Biochemist: The target is a PqqD family protein from a Gemmatimonadales bacterium: MGSSTVYSRVPGIEVAPMQGESILFDPTTNRFCLLNDTAAAVWEHLANPATIEQISAELLIHFEAPAPAQVEQDVRAALEQFIELAFVAPEVAA

The starting antibody Fv, numbered sequentially along each chain, is: VH: EVQLQQSGAELVKPGASVKLSCTSSGFSFTDSIIQWVKQRPEEGLEWIGRIDLKTNSIKYDPKFQGKATITVDTSSNTAYLQLNSLTSEDTALYYCTRLDVDGGDILNYWGQGTLVTVSA VL: DIQMTQSPASLSASVGETVTITCRASGNIDNLLSWFQQKQGKSPQLLVYSASRLADGVPSRFSGSGSGTQYSLKINSLQPEDFGTYYCQHLTGSPRTFGGGTKLEIK

Predicted structure:
């Protein structure tokens, strides 16, 4: 994953609450993902296309995470999961 | 463009309290962070604390715990700073500043400052 | 708590010179560092955010650099309007402390 790569939500992914957490669901593939706190924050930020750097900065400023390097790793992990499920796609220009 | 309008200068007696206001124009106030900064005459900037309206989190520098109280009225886009038990050390210019994080860009707006003078 | 050590505390330079101001953080702030300029009698104004990104309207003679705990603001070809006091601030966690400031006087 490139740090300059812009990621965006795939259209049509639904969000549903589940006992204090959220689930992303794709009704066309029946794939789903339970969102932990980091993944939920990443998904929320992707309401607009964004890079890993942009998402990480917002998380550090608003949520005051104690380990900046760990925040970036967690963002990458969440994006990788979303890409594998086809919930998020990269918009890197060639 | 966001503009911050602060309340007028205050002249107060030692031991009193004062409540300063900071009203923000523009959209997305409830996604922003409002910070308060102290500057004594001919001195540097001291961070007092902030309220993060996106997370509803309030934090203070330990030096200002018990001295300062930050509150907000979201219906009027106004943040407040209350200073208690005033002494001559509290004589200063007090700034509010608004921090917006917009797609990785950091935007930082400053009010004009409110002078608080504590005199016998 | 992260403390910011800013140096020098004061600096005199001539128009046309290049100066560098530094801030050292007591812990890693992951480039979440802002630089502000405060002219006499005015509110501070943002110059640089995220260590190296210029705020809108800031002349390109200003540049920020650094990573981890070591950060610098460089001003190329000083102009008369550049005098004032410069501050750094980190945005990693709380308290979001400022450096002690650098008063820049133009000879």

Structural biologist: All the structures and binding outcomes here are computational estimates, and none has been measured.

Biochemist: What does heavy-chain N56G do?

Structural biologist: It is predicted to be tolerated. Neither asparagine nor glycine at this CDR-H2 position keeps a steady contact with the target. With no gain, the starting design remains the running best.

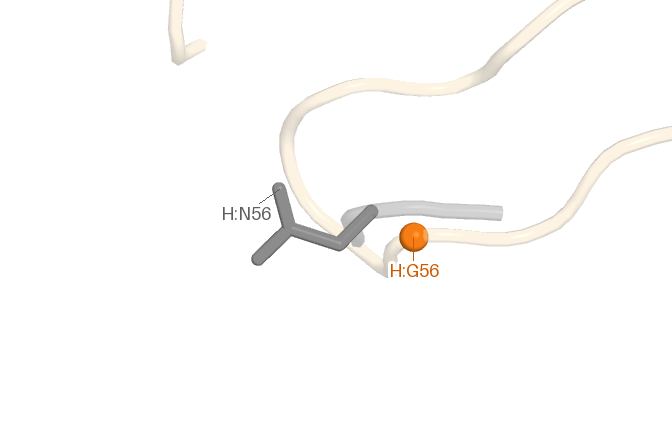
Heavy-chain N56G, with the old side chain gray and the new residue orange; target residues, blue in close-ups, are too distant to appear here. These views use one predicted model apiece and draw its polar contacts as dashes; the text counts only contacts that most of the models share.

Biochemist: What about heavy-chain I106V with light-chain S94R?

Structural biologist: The pair is predicted to be damaging and is dropped. Originally, I106 in CDR-H3 rests against target I61, and S94 in CDR-L3 hydrogen-bonds to target E64. Arginine might seem a natural partner for that glutamate, but the variant cannot be placed reliably on the target, and neither mutation can be singled out.

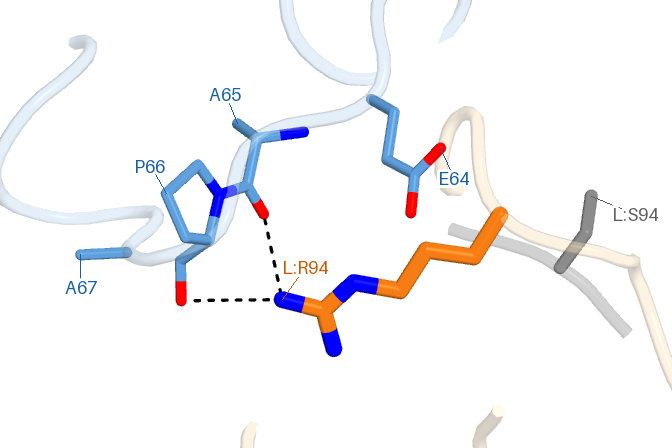
Light-chain S94R beside target E64, A65, P66 and A67.

Biochemist: And light-chain R53F, in CDR-L2?

Structural biologist: The prediction is essentially unchanged. Neither side chain engages the target consistently, which probably explains why trading a charge for a ring matters so little. R53 stays.

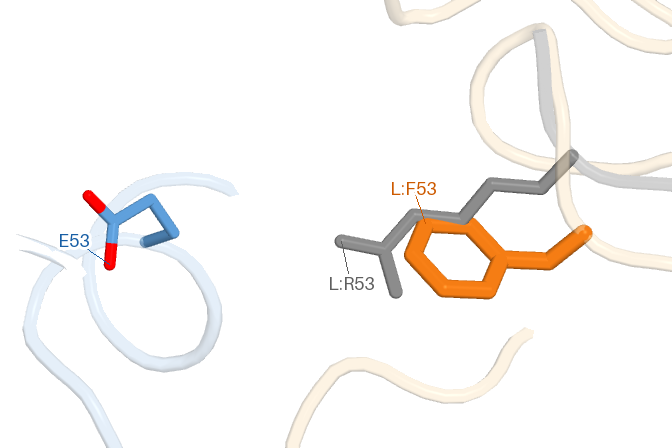
Light-chain R53F near target E53.

Biochemist: How does heavy-chain I106Q fare?

Structural biologist: It is predicted to be tolerated, but is not kept. The polar glutamine only grazes target I61, and light-chain L91 loses its contact with that residue too. This part of the hydrophobic packing appears to have some slack.

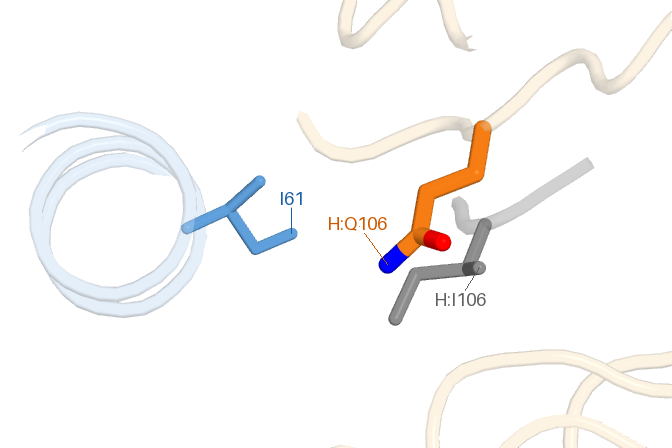
Heavy-chain I106Q beside target I61.

Biochemist: What happens with light-chain D30Y, in CDR-L1?

Structural biologist: This mutation is predicted to stabilize the complex, giving a new running best. Aspartate touches target P68, while tyrosine reaches both P68 and A69. These helical residues offer a nonpolar surface, which plausibly suits a broad aromatic ring better than a short, charged side chain.

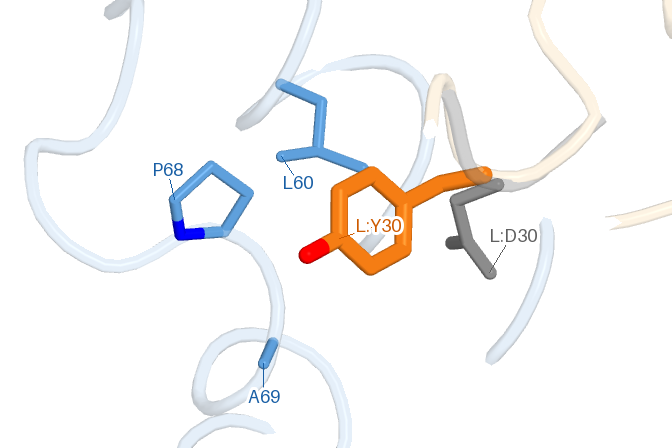
Light-chain D30Y with target L60, P68 and A69.

Biochemist: And nearby, light-chain L32I?

Structural biologist: Isoleucine is predicted to be tolerated. Like leucine, it sits against target A57, L60 and I61, a hydrophobic patch on a helix. Elsewhere, the light-chain S94 backbone gains a hydrogen bond to target E64, while light-chain L91 loses touch with target I61. With no net benefit, L32 stays.

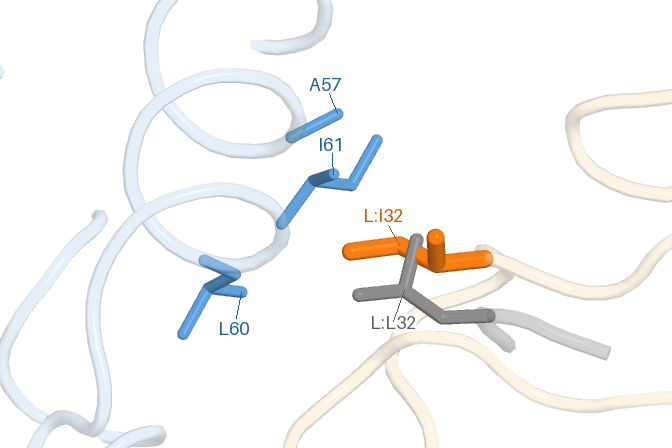
Light-chain L32I with target A57, L60 and I61.

Biochemist: What does light-chain L91F do in CDR-L3?

Structural biologist: It is predicted to destabilize the complex, so L91 stays. Leucine lies against target I61, whereas phenylalanine only brushes L60 and I61. The light-chain S94 backbone gains a bond to target E64, but heavy-chain T55 loses contact with target H62, and light-chain R96 loses its packing against target I61. The ring may fit poorly and unsettle its neighbors.

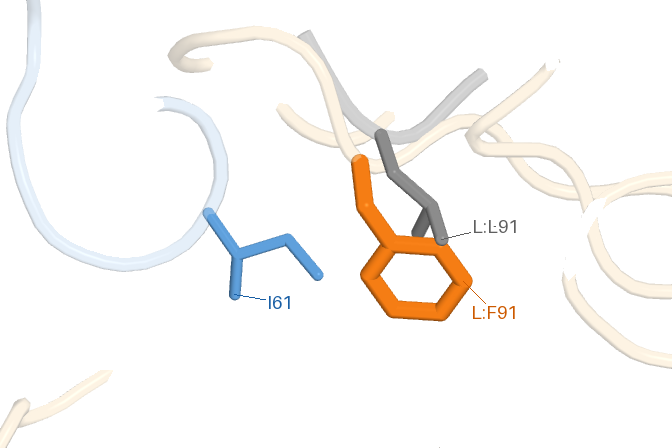
Light-chain L91F beside target I61.

Biochemist: How about light-chain L91K/G93T?

Structural biologist: Together they are predicted to be damaging and are discarded. Lysine only skims target L60 and I61, and position 93 remains marginal to target E64. Light-chain Y30 exchanges target A69 for P66 and A67. Heavy-chain I33 gains target I61, but heavy-chain T55 loses target H62 and F63. A charge beside hydrophobic residues could be costly, although this step does not isolate it.

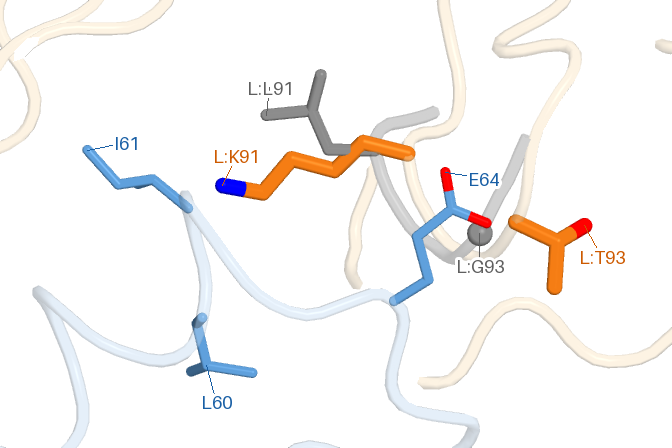
Light-chain L91K/G93T with target L60, I61 and E64, the old binder laid onto the new pose.

Biochemist: What comes of heavy-chain T55Y/G103P?

Structural biologist: The combination is predicted to be advantageous and becomes the running best. In CDR-H2, tyrosine keeps threonine's contacts with target H62 and F63 and adds a hydrogen bond to H45. In CDR-H3, proline replaces glycine's backbone hydrogen bond to target Q54 with packing against A50, Q54 and E58, and may stiffen the loop.

Heavy-chain R50 also gains hydrogen bonds to the backbone of target I61 and H62, and heavy-chain K54 gains a salt bridge to target E44, though light-chain R96 no longer leans against target I61. Either mutation, or both, could account for the benefit.

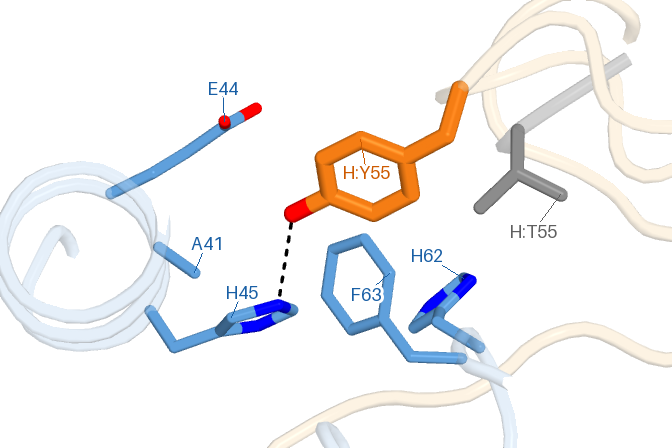
Heavy-chain T55Y with target E44, H45, H62 and F63.

Biochemist: And light-chain L32F?

Structural biologist: That is predicted to be severely damaging, so L32 is retained. Leucine nestles against target A57, L60 and I61, but with phenylalanine no dependable binding arrangement emerges. Since isoleucine is tolerated, I infer that this spot accommodates a medium aliphatic side chain but has too little room for the ring.

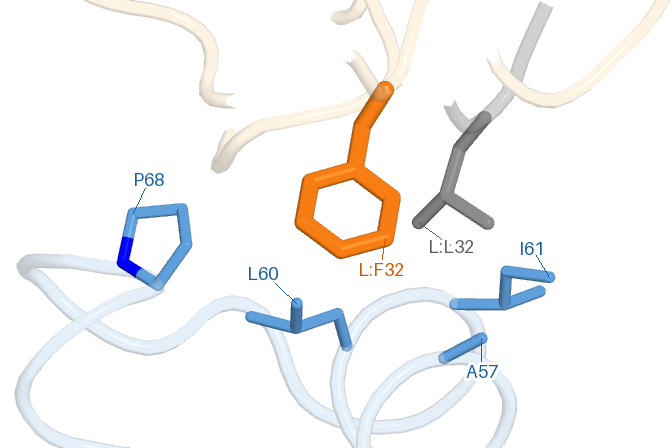
Light-chain L32F with target A57, L60, I61 and P68.

Biochemist: What about heavy-chain R50A with light-chain Y30R?

Structural biologist: They are predicted to destabilize the complex greatly, and neither is kept. R50, in CDR-H2, forms a salt bridge with target E64 and bonds to the backbone of I61 and H62; alanine merely touches target F63. Y30 covers target L60, P68 and A69 and bonds to the A69 backbone; arginine retains only P68.

The binder shifts, and heavy-chain I33 and D52 find new contacts, but heavy-chain K54 loses its salt bridge to target E44, among other losses. Both mutations remove substantial interactions, so their shares cannot be separated.

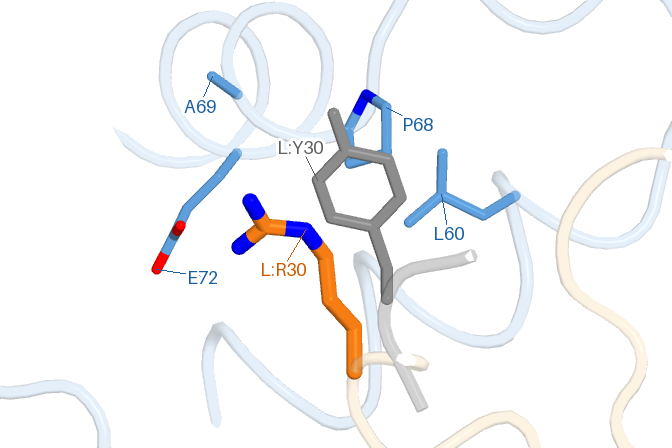
Light-chain Y30R with target L60, P68, A69 and E72.

Biochemist: How does heavy-chain Y55D compare?

Structural biologist: Aspartate is predicted to be damaging, and Y55 stays. The hydrogen bond to target H45 and the packing against H62 and F63 disappear, as do the bonds from heavy-chain R50 to the target backbone. Aspartate probably lacks the reach and nonpolar surface to engage these rings, and its charge may sit badly near target E44.

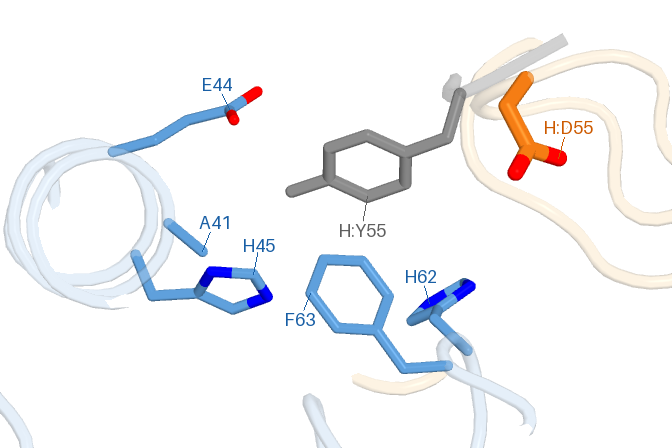
Heavy-chain Y55D with target E44, H45, H62 and F63.

Biochemist: And heavy-chain L99R/G104H, both in CDR-H3?

Structural biologist: Strong destabilization is predicted, so the running best stands. Beforehand, L99 only grazes target I61, and G104 only grazes target Q54; afterward, the binder has no trustworthy placement. Those light contacts do not explain so large a loss. Added bulk or an altered loop shape might, from either mutation.

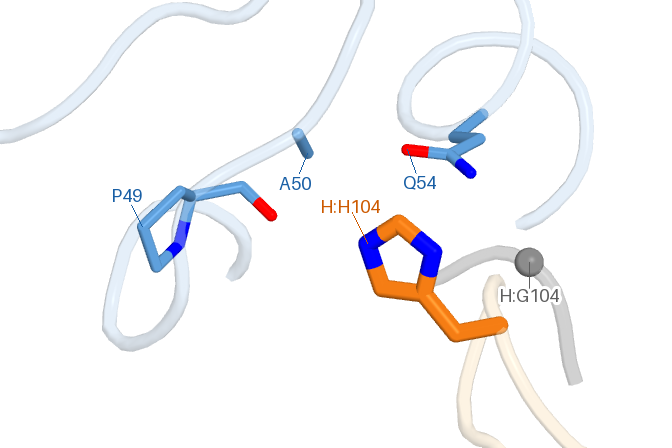
Heavy-chain G104H near target P49, A50 and Q54, the variant laid onto the earlier design's pose.

Biochemist: What does light-chain Y30H do?

Structural biologist: It is predicted to destabilize the complex, and tyrosine is kept. Histidine still meets target L60 and P68, but loses both the packing against A69 and the bond to its backbone. Heavy-chain P103 picks up target H45, evidently without compensating. Tyrosine's length and hydroxyl seem to matter, beyond simply having a ring.

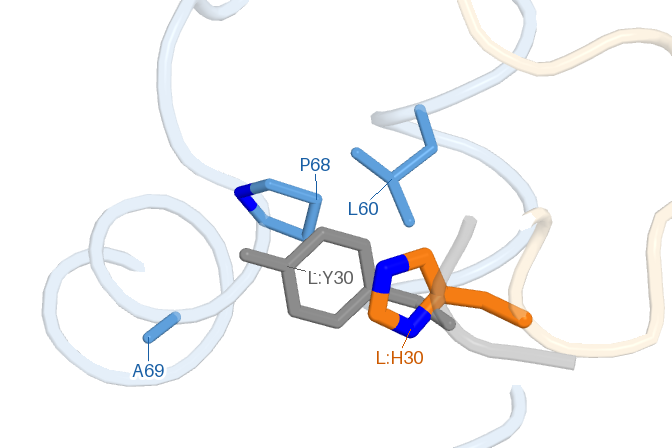
Light-chain Y30H with target L60, P68 and A69.

Biochemist: And heavy-chain V101T, in CDR-H3?

Structural biologist: Threonine is predicted to be advantageous, making this the running best. Valine rests against target E58 and I61. Threonine, similar in shape, keeps the I61 contact and hydrogen-bonds to E58 and H62. Heavy-chain P103 gains target H45, while heavy-chain I106 loses target I61. A side chain with both a methyl and a hydroxyl seems well matched to this partly polar stretch of helix.

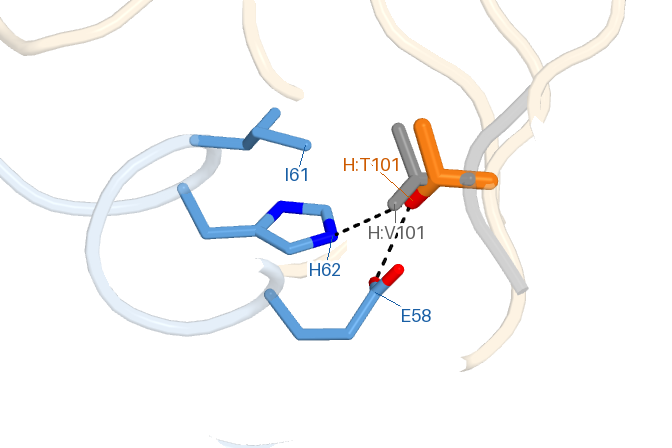
Heavy-chain V101T with target E58, I61 and H62.

Biochemist: What happens with heavy-chain Y55T/D102K?

Structural biologist: The pair is predicted to be damaging and is not carried forward. T55 keeps target H62 but gives up F63 and the bond to H45, and heavy-chain K54 also loses target H45. In CDR-H3, D102 hardly meets target E58, while K102 bonds to it through its backbone, with no salt bridge. Losing tyrosine is a plausible cause, given Y55D, but the lysine may contribute.

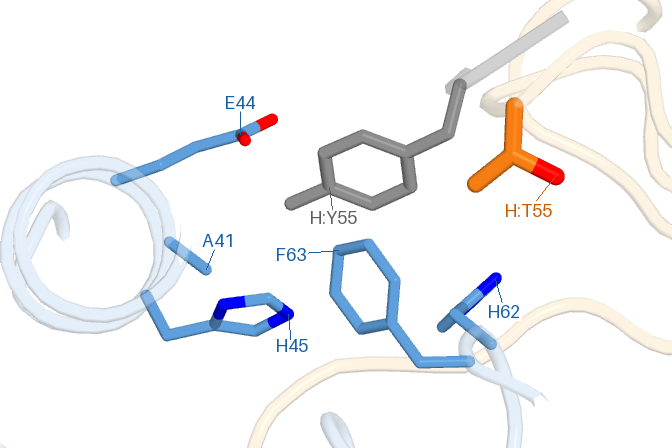
Heavy-chain Y55T with target E44, H45, H62 and F63.

Biochemist: Which design is best overall?

Structural biologist: The one with heavy-chain T55Y/V101T/G103P and light-chain D30Y. It is predicted to form a much more stable complex than the start, with a confidently modelled interface.

Its sequence is: VH: EVQLQQSGAELVKPGASVKLSCTSSGFSFTDSIIQWVKQRPEEGLEWIGRIDLKYNSIKYDPKFQGKATITVDTSSNTAYLQLNSLTSEDTALYYCTRLDTDPGDILNYWGQGTLVTVSA VL: DIQMTQSPASLSASVGETVTITCRASGNIYNLLSWFQQKQGKSPQLLVYSASRLADGVPSRFSGSGSGTQYSLKINSLQPEDFGTYYCQHLTGSPRTFGGGTKLEIK

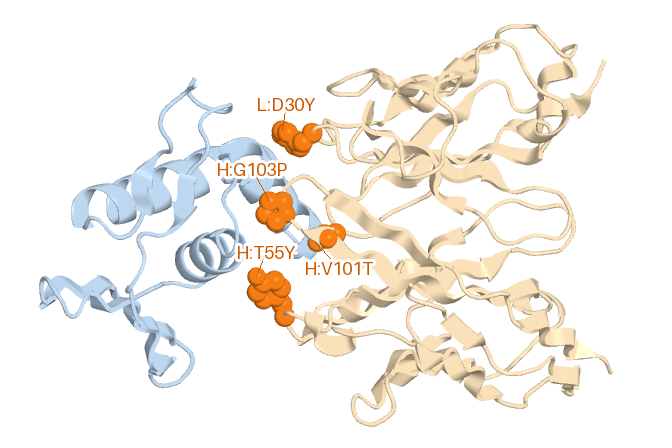
The final complex, with the target pale blue, the binder pale orange and side chains that differ from the start as orange spheres.

Biochemist: So what does this target want from a binder?

Structural biologist: The predictions favor a close fit around target A57 to E64, extended on both sides. At its center, they favor leucine or isoleucine at light-chain 32, leucine at light-chain 91, and threonine at heavy-chain 101 to bond with target E58 and H62. Heavy-chain I33 and D52 also meet target H62, while heavy-chain R50 and light-chain S94 and R96 supply positive charges and hydrogen bonds for target E64, although these residues are not tested singly.

On the flanks, tyrosine is favored at light-chain 30, over target L60, P68 and A69, and at heavy-chain 55, among target H45, H62 and F63. Heavy-chain P103 adds packing, though its separate value is unknown.

The predictions disfavor phenylalanine at light-chain 32 or 91 and shorter replacements for either tyrosine. Combinations that remove heavy-chain R50 or light-chain S94, put lysine at light-chain 91, or enlarge heavy-chain 99 and 104 are also best avoided.